Side-chain requirements for a minibinder against an ATP-citrate synthase citrate-binding domain-containing protein

The surface that the binder covers has two parts: a helix that presents hydrophobic side chains beside charged ones, and neighbouring loops that mix valine, aromatic, glycine and charged residues. It belongs to a bacterial ATP-citrate synthase citrate-binding domain-containing protein, of which the sequence used here may be a single domain. The binder is a 64-residue miniprotein with three helices.

Target sequence: MDHRGVAGRLVEFPGSLGLLIGGGGASLTIFDAILRHGGEPANYCEIGGNPTPDKVARLTELIVNQPKVERLAVIMNVVNNTQADLIAEGVIRGIIAAGKVPEETIVMFRLPGSGEQRCREILAAHHVAFTDRSVAIDEAALKAVDAVRAVKGTEVRTLT

Starting binder: GLSYYDRIADRFVNMALKYADKEELEEMADYFKQYADSGDYNEEEREIFRMLVDDFIKKEEARQ

Predicted starting complex, target first:
Amino acid sequence: MDHRGVAGRLVEFPGSLGLLIGGGGASLTIFDAILRHGGEPANYCEIGGNPTPDKVARLTELIVNQPKVERLAVIMNVVNNTQADLIAEGVIRGIIAAGKVPEETIVMFRLPGSGEQRCREILAAHHVAFTDRSVAIDEAALKAVDAVRAVKGTEVRTLT
Amino acid sequence: GLSYYDRIADRFVNMALKYADKEELEEMADYFKQYADSGDYNEEEREIFRMLVDDFIKKEEARQ
Repeated sequence: MDHRGVAGRLVEFPGSLGLLIGGGGASLTIFDAILRHGGEPANYCEIGGNPTPDKVARLTELIVNQPKVERLAVIMNVVNNTQADLIAEGVIRGIIAAGKVPEETIVMFRLPGSGEQRCREILAAHHVAFTDRSVAIDEAALKAVDAVRAVKGTEVRTLT
Repeated sequence: GLSYYDRIADRFVNMALKYADKEELEEMADYFKQYADSGDYNEEEREIFRMLVDDFIKKEEARQ
């Protein structure tokens, strides 16, 4: 089954960091920032300007269901028609549908704009931090890459 | 500017060329061409997608 046919905008790479990125050309800027900071993306995607929660949930589930994907970064630039709360609804549903825990999966959720207050409430209910526009896209990408590295570097040491 | 977006496109295409076969690259180029022709994006965004498609074509031809 060709996963590209389902999402239409999902390209697979061999890394372990799943990306849900968007806002048109910003998706390429975000992907580039991940690479520049030494991140290892599992995919490229472009979610569109105003996706439904159902579309977001299906794409999220596809991304995090891949065996190689260990963590998810959600990073977007905001245009007027992107609804942050609808994205959060979709992301949470997709992670849960994949049998995973949002708090353990999401390393970055940066989505300033419309619906931000409800987005914060949805994420807080699942113990996921929200990152607003005070953090630029490049910095959000760096924080995501650093968080993935920190987890990989410390997992063995915490067993004892 | 354009040199900034050229570097963004270049890095993405180099990543794609490393891991995708010819058929996958053609599909990606088709997707990005559709984005460039779409009314869903502003002109700057469409130009980035055009530059990405052009870079795919040039680099795939150079690889043979």

In the starting complex, binder helix 1 sets F12 among target F13, L28, F31 and Y44, while binder R11 forms a salt bridge with target D32. Helix 2 follows the target loops, with binder M28 on target V11 and binder Y35 against target R9 and E46. From helix 3, binder F49 and L52 rest on target L28.

Nothing here is measured in a laboratory: the structures are predicted, and each effect is judged by how the predicting model rates the interface. In each round a script mutates the best design so far, called the template, and the variant is compared with it. Target residues are always labelled as such, and all others belong to the binder.

Round 1. R7G/E24M is expected to leave binding essentially unchanged. Position 7, in helix 1, only grazes target D32, whether as arginine or glycine. In helix 2, position 24 exchanges a marginal contact with target R4 for an equally marginal one with target L10. Elsewhere, Y31 gains target V6 and R11 loses target L35. Both mutated positions appear too peripheral to matter much, and the starting design remains the template.

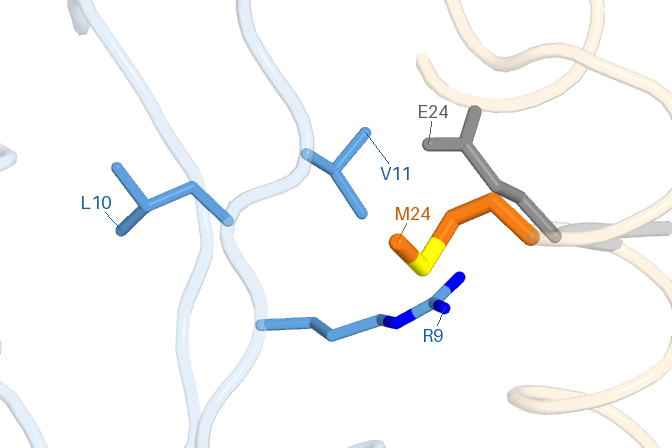
E24M near target R9, L10 and V11, with the old binder laid onto the new pose, the old side chain in gray, the new one in orange and target residues in blue. Each close-up shows one of several predicted models, with close polar atoms joined by dashes; some don't hold up in repeat predictions, and the text doesn't count them.

Round 2. Y41F/L52N is predicted to weaken binding. In the template, loop residue Y41 lies against target G24, and L52 against target L28; the variant cannot be placed on the target with confidence. A polar amide is a plausible mismatch for a leucine partner, but its effect cannot be separated from the loss of the tyrosine hydroxyl. Neither mutation is kept.

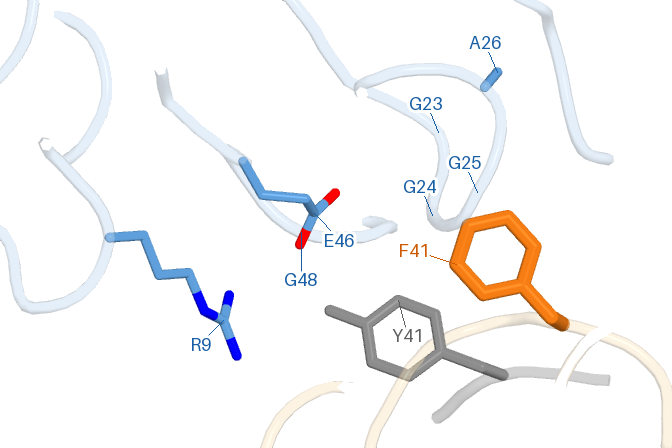
Y41F near target G23, G24 and E46, with the variant laid onto the template's pose.

Round 3. No appreciable change in binding is predicted for E45A. This helix 3 glutamate has no consistent partner on the target, and alanine merely brushes target G25, while F49 picks up target G24. The carboxylate seems to contribute little in this template, which stays as it is.

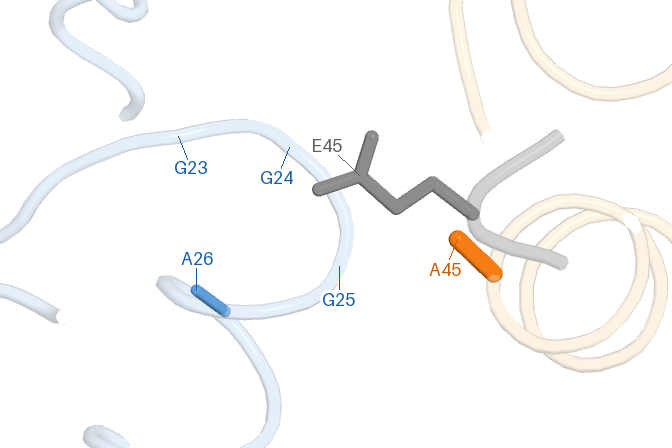
E45A beside target G23, G24, G25 and A26.

Round 4. Y35E is expected neither to help nor to hurt. The helix 2 tyrosine hydrogen-bonds to target R9 and lies against target R9 and E46, whereas glutamate holds no steady contact. Meanwhile I48 gains target G25, and F49 moves from target L28 to target G24. These helix 3 contacts may offset the loss of the ring. The mutation is not adopted.

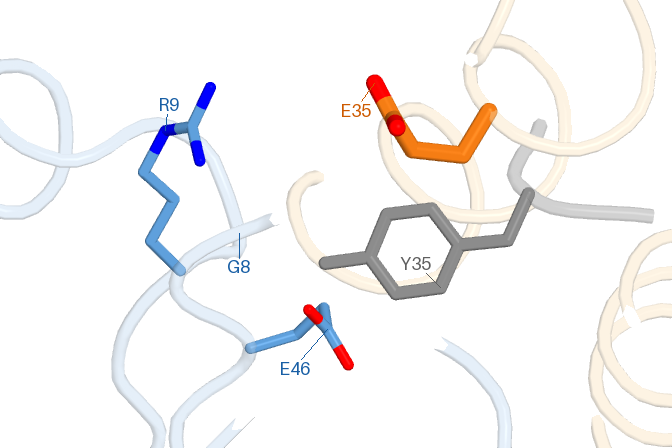
Y35E with target G8, R9 and E46.

Round 5. A20L is predicted to strengthen binding greatly. Alanine, in the loop after helix 1, makes no lasting contact with the target, but leucine reaches target V11 and F13. Y35 also gains target V6, while R11 loses target L35. The likely explanation is that the longer, branched side chain covers a hydrophobic patch beyond the reach of a methyl group. This variant becomes the template.

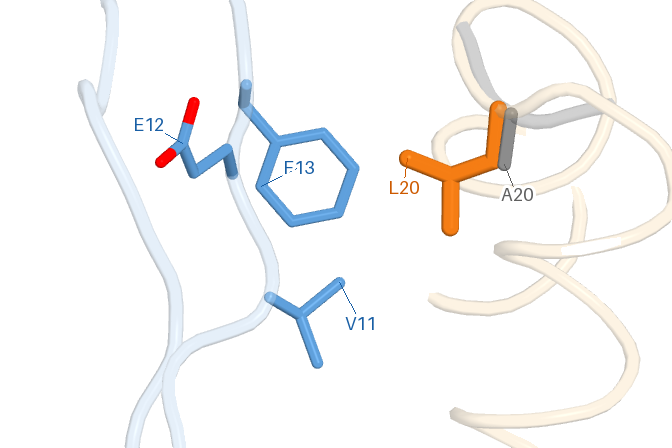
A20L with target V11, E12 and F13.

Round 6. F32R/Y35R is expected to hurt severely. In the template, F32 sits against target L28 and Y44, and Y35 against target V6, A7 and E46. With arginine at both helix 2 positions, no reliable binding arrangement emerges. Burying a charge in the hydrophobic surroundings of F32 is probably costly, although the pair does not isolate that effect. Both mutations are discarded.

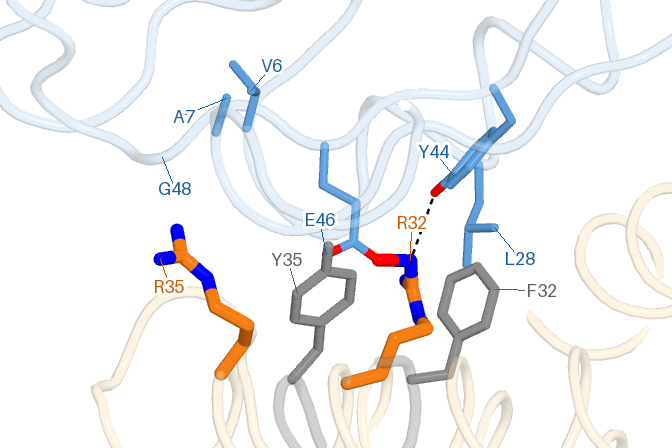
F32R/Y35R among target V6, A7, L28, Y44 and E46.

Round 7. Much weaker binding is predicted for D40K. The aspartate, in the loop between helices 2 and 3, lightly touches target R4, whereas lysine finds no steady partner. Nearby, the hydrogen bond to target E46 passes from Y41 to Y35, and Y35 leaves target V6. A positive charge near the target arginine may unsettle the loop, though so faint an original contact hardly explains the size of the effect. The template retains D40.

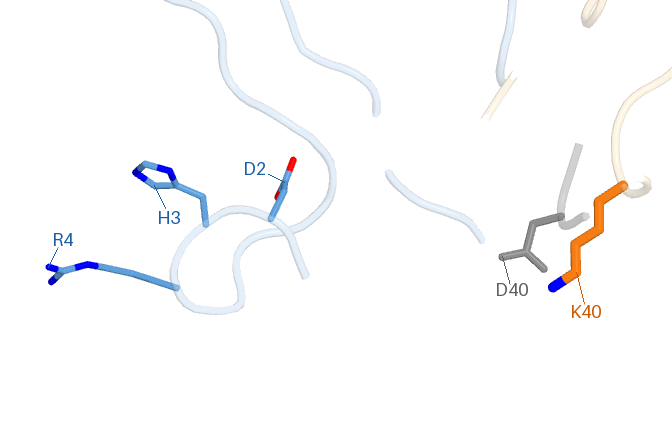
D40K near target D2, H3 and R4.

Round 8. M15Q/Q34E is expected to help. In helix 1, glutamine preserves the contacts of methionine with target F13, F31 and L35, giving up target P41. In helix 2, position 34 rests on target V6 both before and after. These contacts do not account for the gain, and neither mutation can be credited alone. Both join A20L in the template.

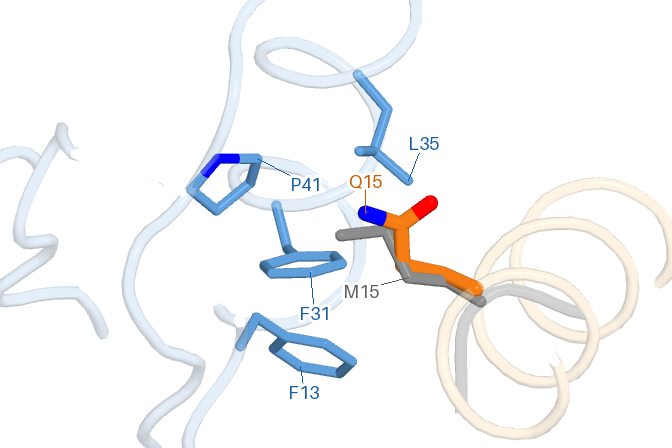
M15Q with target F13, F31, L35 and P41.

Round 9. Y35K/E45D is predicted to weaken binding. Lysine gives up the tyrosine's contact with target V6 but stays against target E46, adding a salt bridge and a hydrogen bond to its backbone. D45 behaves as E45 now does, touching target G24 and hydrogen-bonding to the backbone of target G25. E27 gains a salt bridge with target R4 and F49 gains target G24, but Y41 loses target V6. The added polar interactions apparently do not repay the lost packing, and the template is unchanged.

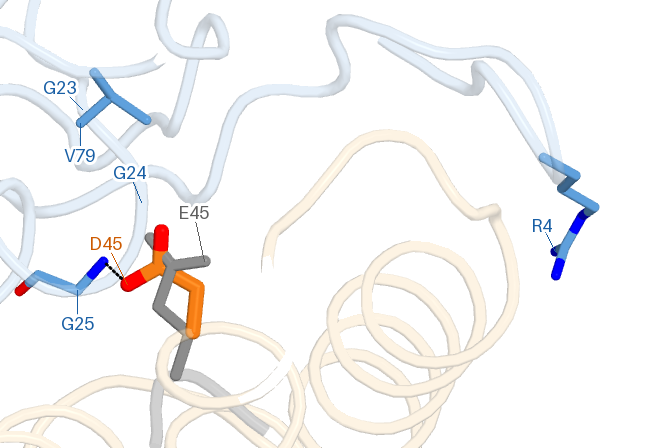
E45D near target R4, G23, G24 and G25.

Round 10. A16S/E60I is expected to hurt a great deal. A16, in helix 1, nestles against target F13, which serine scarcely reaches. Position 60, in helix 3, has no stable target contact in either form. L20 also loses target F13, and Y35 and Y41 both lose target V6. A hydroxyl intruding on the hydrophobic cluster is the more obvious suspect, but E60I cannot be excluded. The pair is dropped.

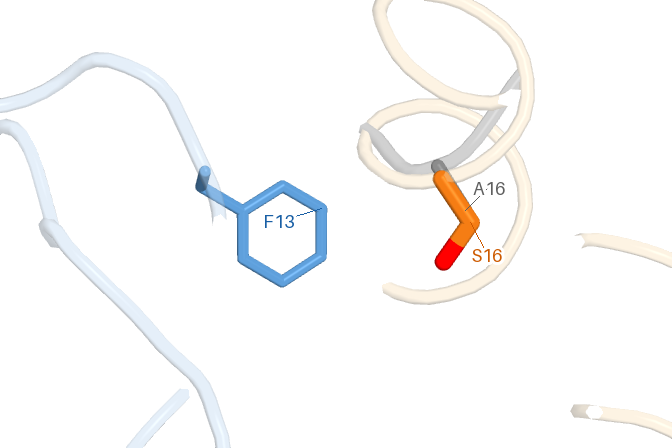
A16S beside target F13.

Round 11. On its own, Y35K is predicted to weaken binding sharply. A salt bridge with target E46 replaces the ring's packing against target V6 and E46, and Y41 again loses target V6. The milder penalty in round 9 suggests that E45D partly compensates there. The tolerance of Y35E in round 4 may reflect its opposite charge, or an earlier template in which Y35 does not yet engage target V6. Y35 stays.

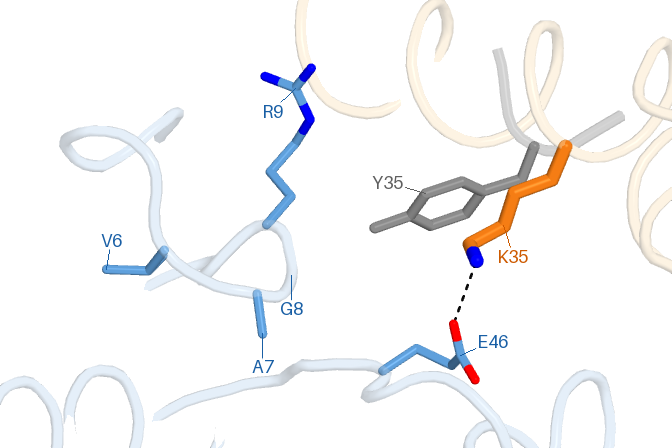
Y35K with target V6, R9 and E46.

Round 12. L52Q is expected to hurt badly. The helix 3 leucine contacts target L28, and with glutamine in its place the binder's position becomes uncertain. This single mutation suggests that position 52 needs a hydrophobic side chain, in agreement with the asparagine variant of round 2. The leucine is retained.

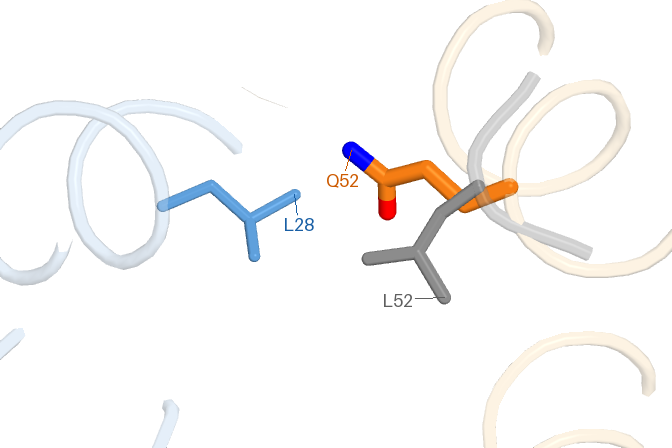
L52Q beside target L28, with the variant laid onto the template's pose.

Round 13. The prediction for Y31E is weaker binding. The helix 2 tyrosine spans target R9 and V11, while glutamate holds only target R9. Q15 also loses target F31, and Y35 and Y41 lose target V6. An acid beside an arginine might seem attractive, but no salt bridge appears, and the broad ring probably covers this loop better. The mutation is not carried forward.

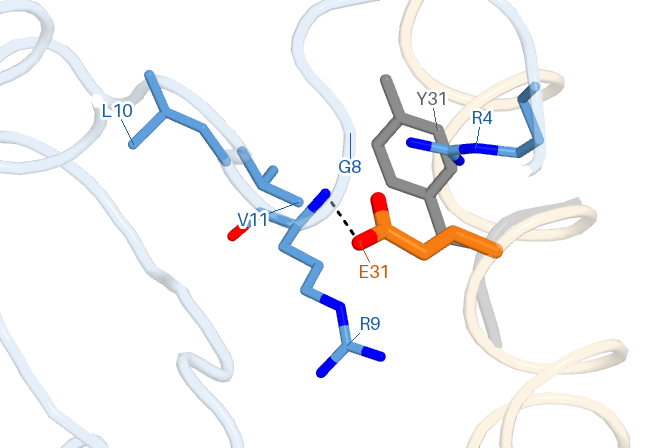
Y31E near target R4, R9, L10 and V11.

Round 14. D6K/L52Q is predicted to weaken binding greatly. Position 6, in helix 1, makes no regular target contact with either charge. Q52 fails to maintain the leucine's contact with target L28, and Y41 comes away from target V6. Since L52Q alone carries a large penalty, it is enough to explain the result, and D6K offers no evident rescue. The template stands.

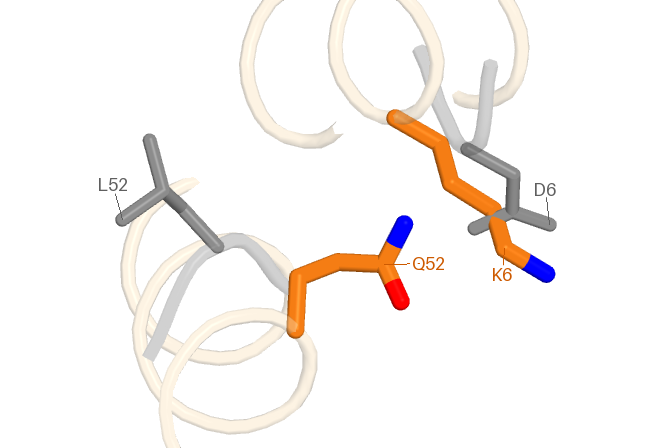
D6K/L52Q, with the old binder laid onto the new pose and no target residue close enough to be drawn.

Round 15. E27G/M51V is expected to hurt severely. Neither E27 in helix 2 nor M51 in helix 3 steadily touches the target, and V51 does not either. G27 gains a backbone hydrogen bond to target R9, Y41 reaches target G23 and the backbone of target G49, and I48 meets target G25. However, L20 loses target F13, F32 loses target L28 and Y35 loses target V6. Glycine and valine both favor helices less than the residues they replace, so the bundle may loosen or shift. Neither is kept.

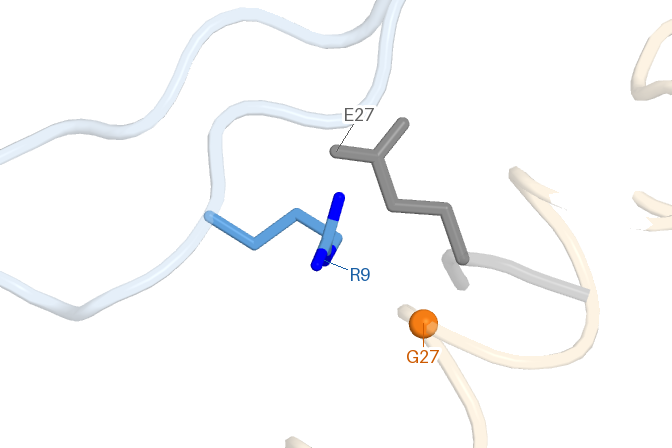
E27G beside target R9.

Round 16. A large loss of binding is predicted for F12R. The helix 1 phenylalanine occupies a hydrophobic site formed by target F13, L28, F31 and Y44, and the arginine variant has no dependable placement. A charged guanidinium group presumably pays heavily to shed its water among these side chains. The template keeps F12.

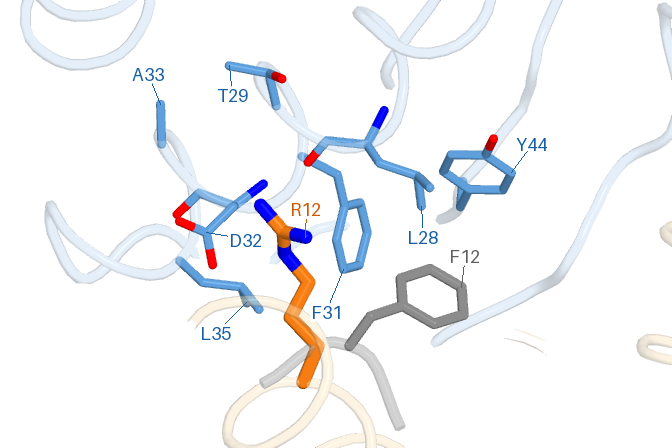
F12R among target L28, F31, D32 and Y44, with the variant laid onto the template's pose.

Round 17. Y31E/D40K is expected to hurt. E31 again keeps target R9 and loses target V11, while K40 abandons the aspartate's glancing contacts along target D2 to V6. F32 loses target L28, and Y41 loses target V6. The penalty is smaller than for D40K alone on the round 7 template, so the effects seem to depend on context, in a way the contacts do not explain. The variant is set aside.

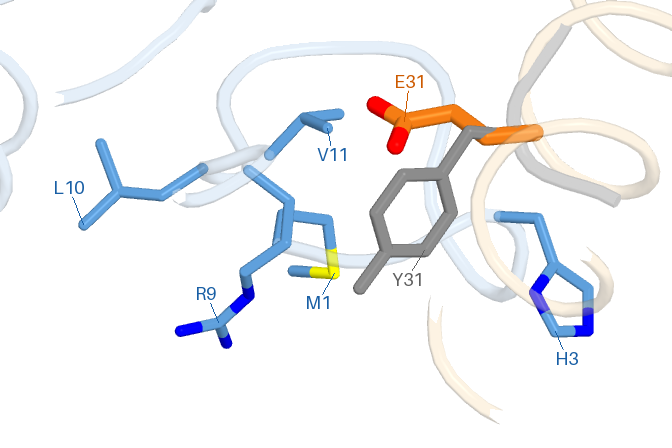
Y31E near target H3, R9, L10 and V11.

The best design overall is the template established in round 8, which carries M15Q/A20L/Q34E. It is predicted to bind much more strongly than the starting design, and its interface is modelled with confidence.

Final binder: GLSYYDRIADRFVNQALKYLDKEELEEMADYFKEYADSGDYNEEEREIFRMLVDDFIKKEEARQ

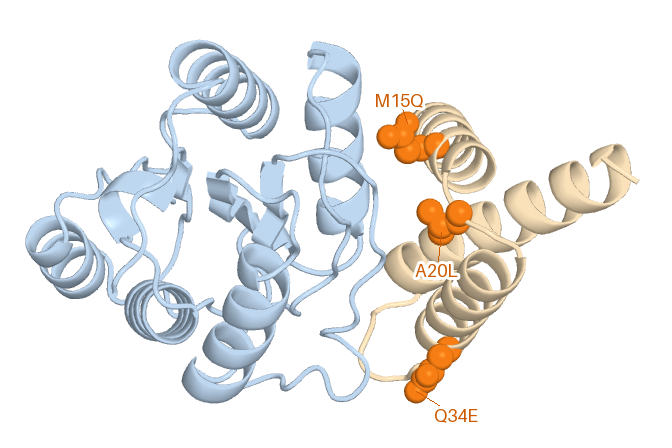
The whole final complex, with the target in pale blue, the binder in pale orange and the side chains of M15Q/A20L/Q34E as orange spheres.

The predictions favor a binder that covers the hydrophobic surface around target F13 and L28. An aromatic F12 bridges these residues, with F32, F49 and L52 gathered on target L28 and with A16, Y19 and L20 on target F13. Single mutations support phenylalanine at position 12 and leucine at positions 20 and 52, whereas the case for a small, nonpolar A16 and an aromatic F32 rests on paired mutations. Along the target loops, the favored design sets Y31 on target R9 and V11, and Y35 and Y41 on target V6 and E46, with an acidic D40 nearby. Q15 and E34 are favored as a pair.

The predictions argue against charged or polar replacements at positions 12 and 52, against lysine at position 40, and against trading the packing of Y31 or Y35 for a charge that complements a neighbouring target residue. They also suggest caution with poor helix formers, even at positions that make no steady contact with the target.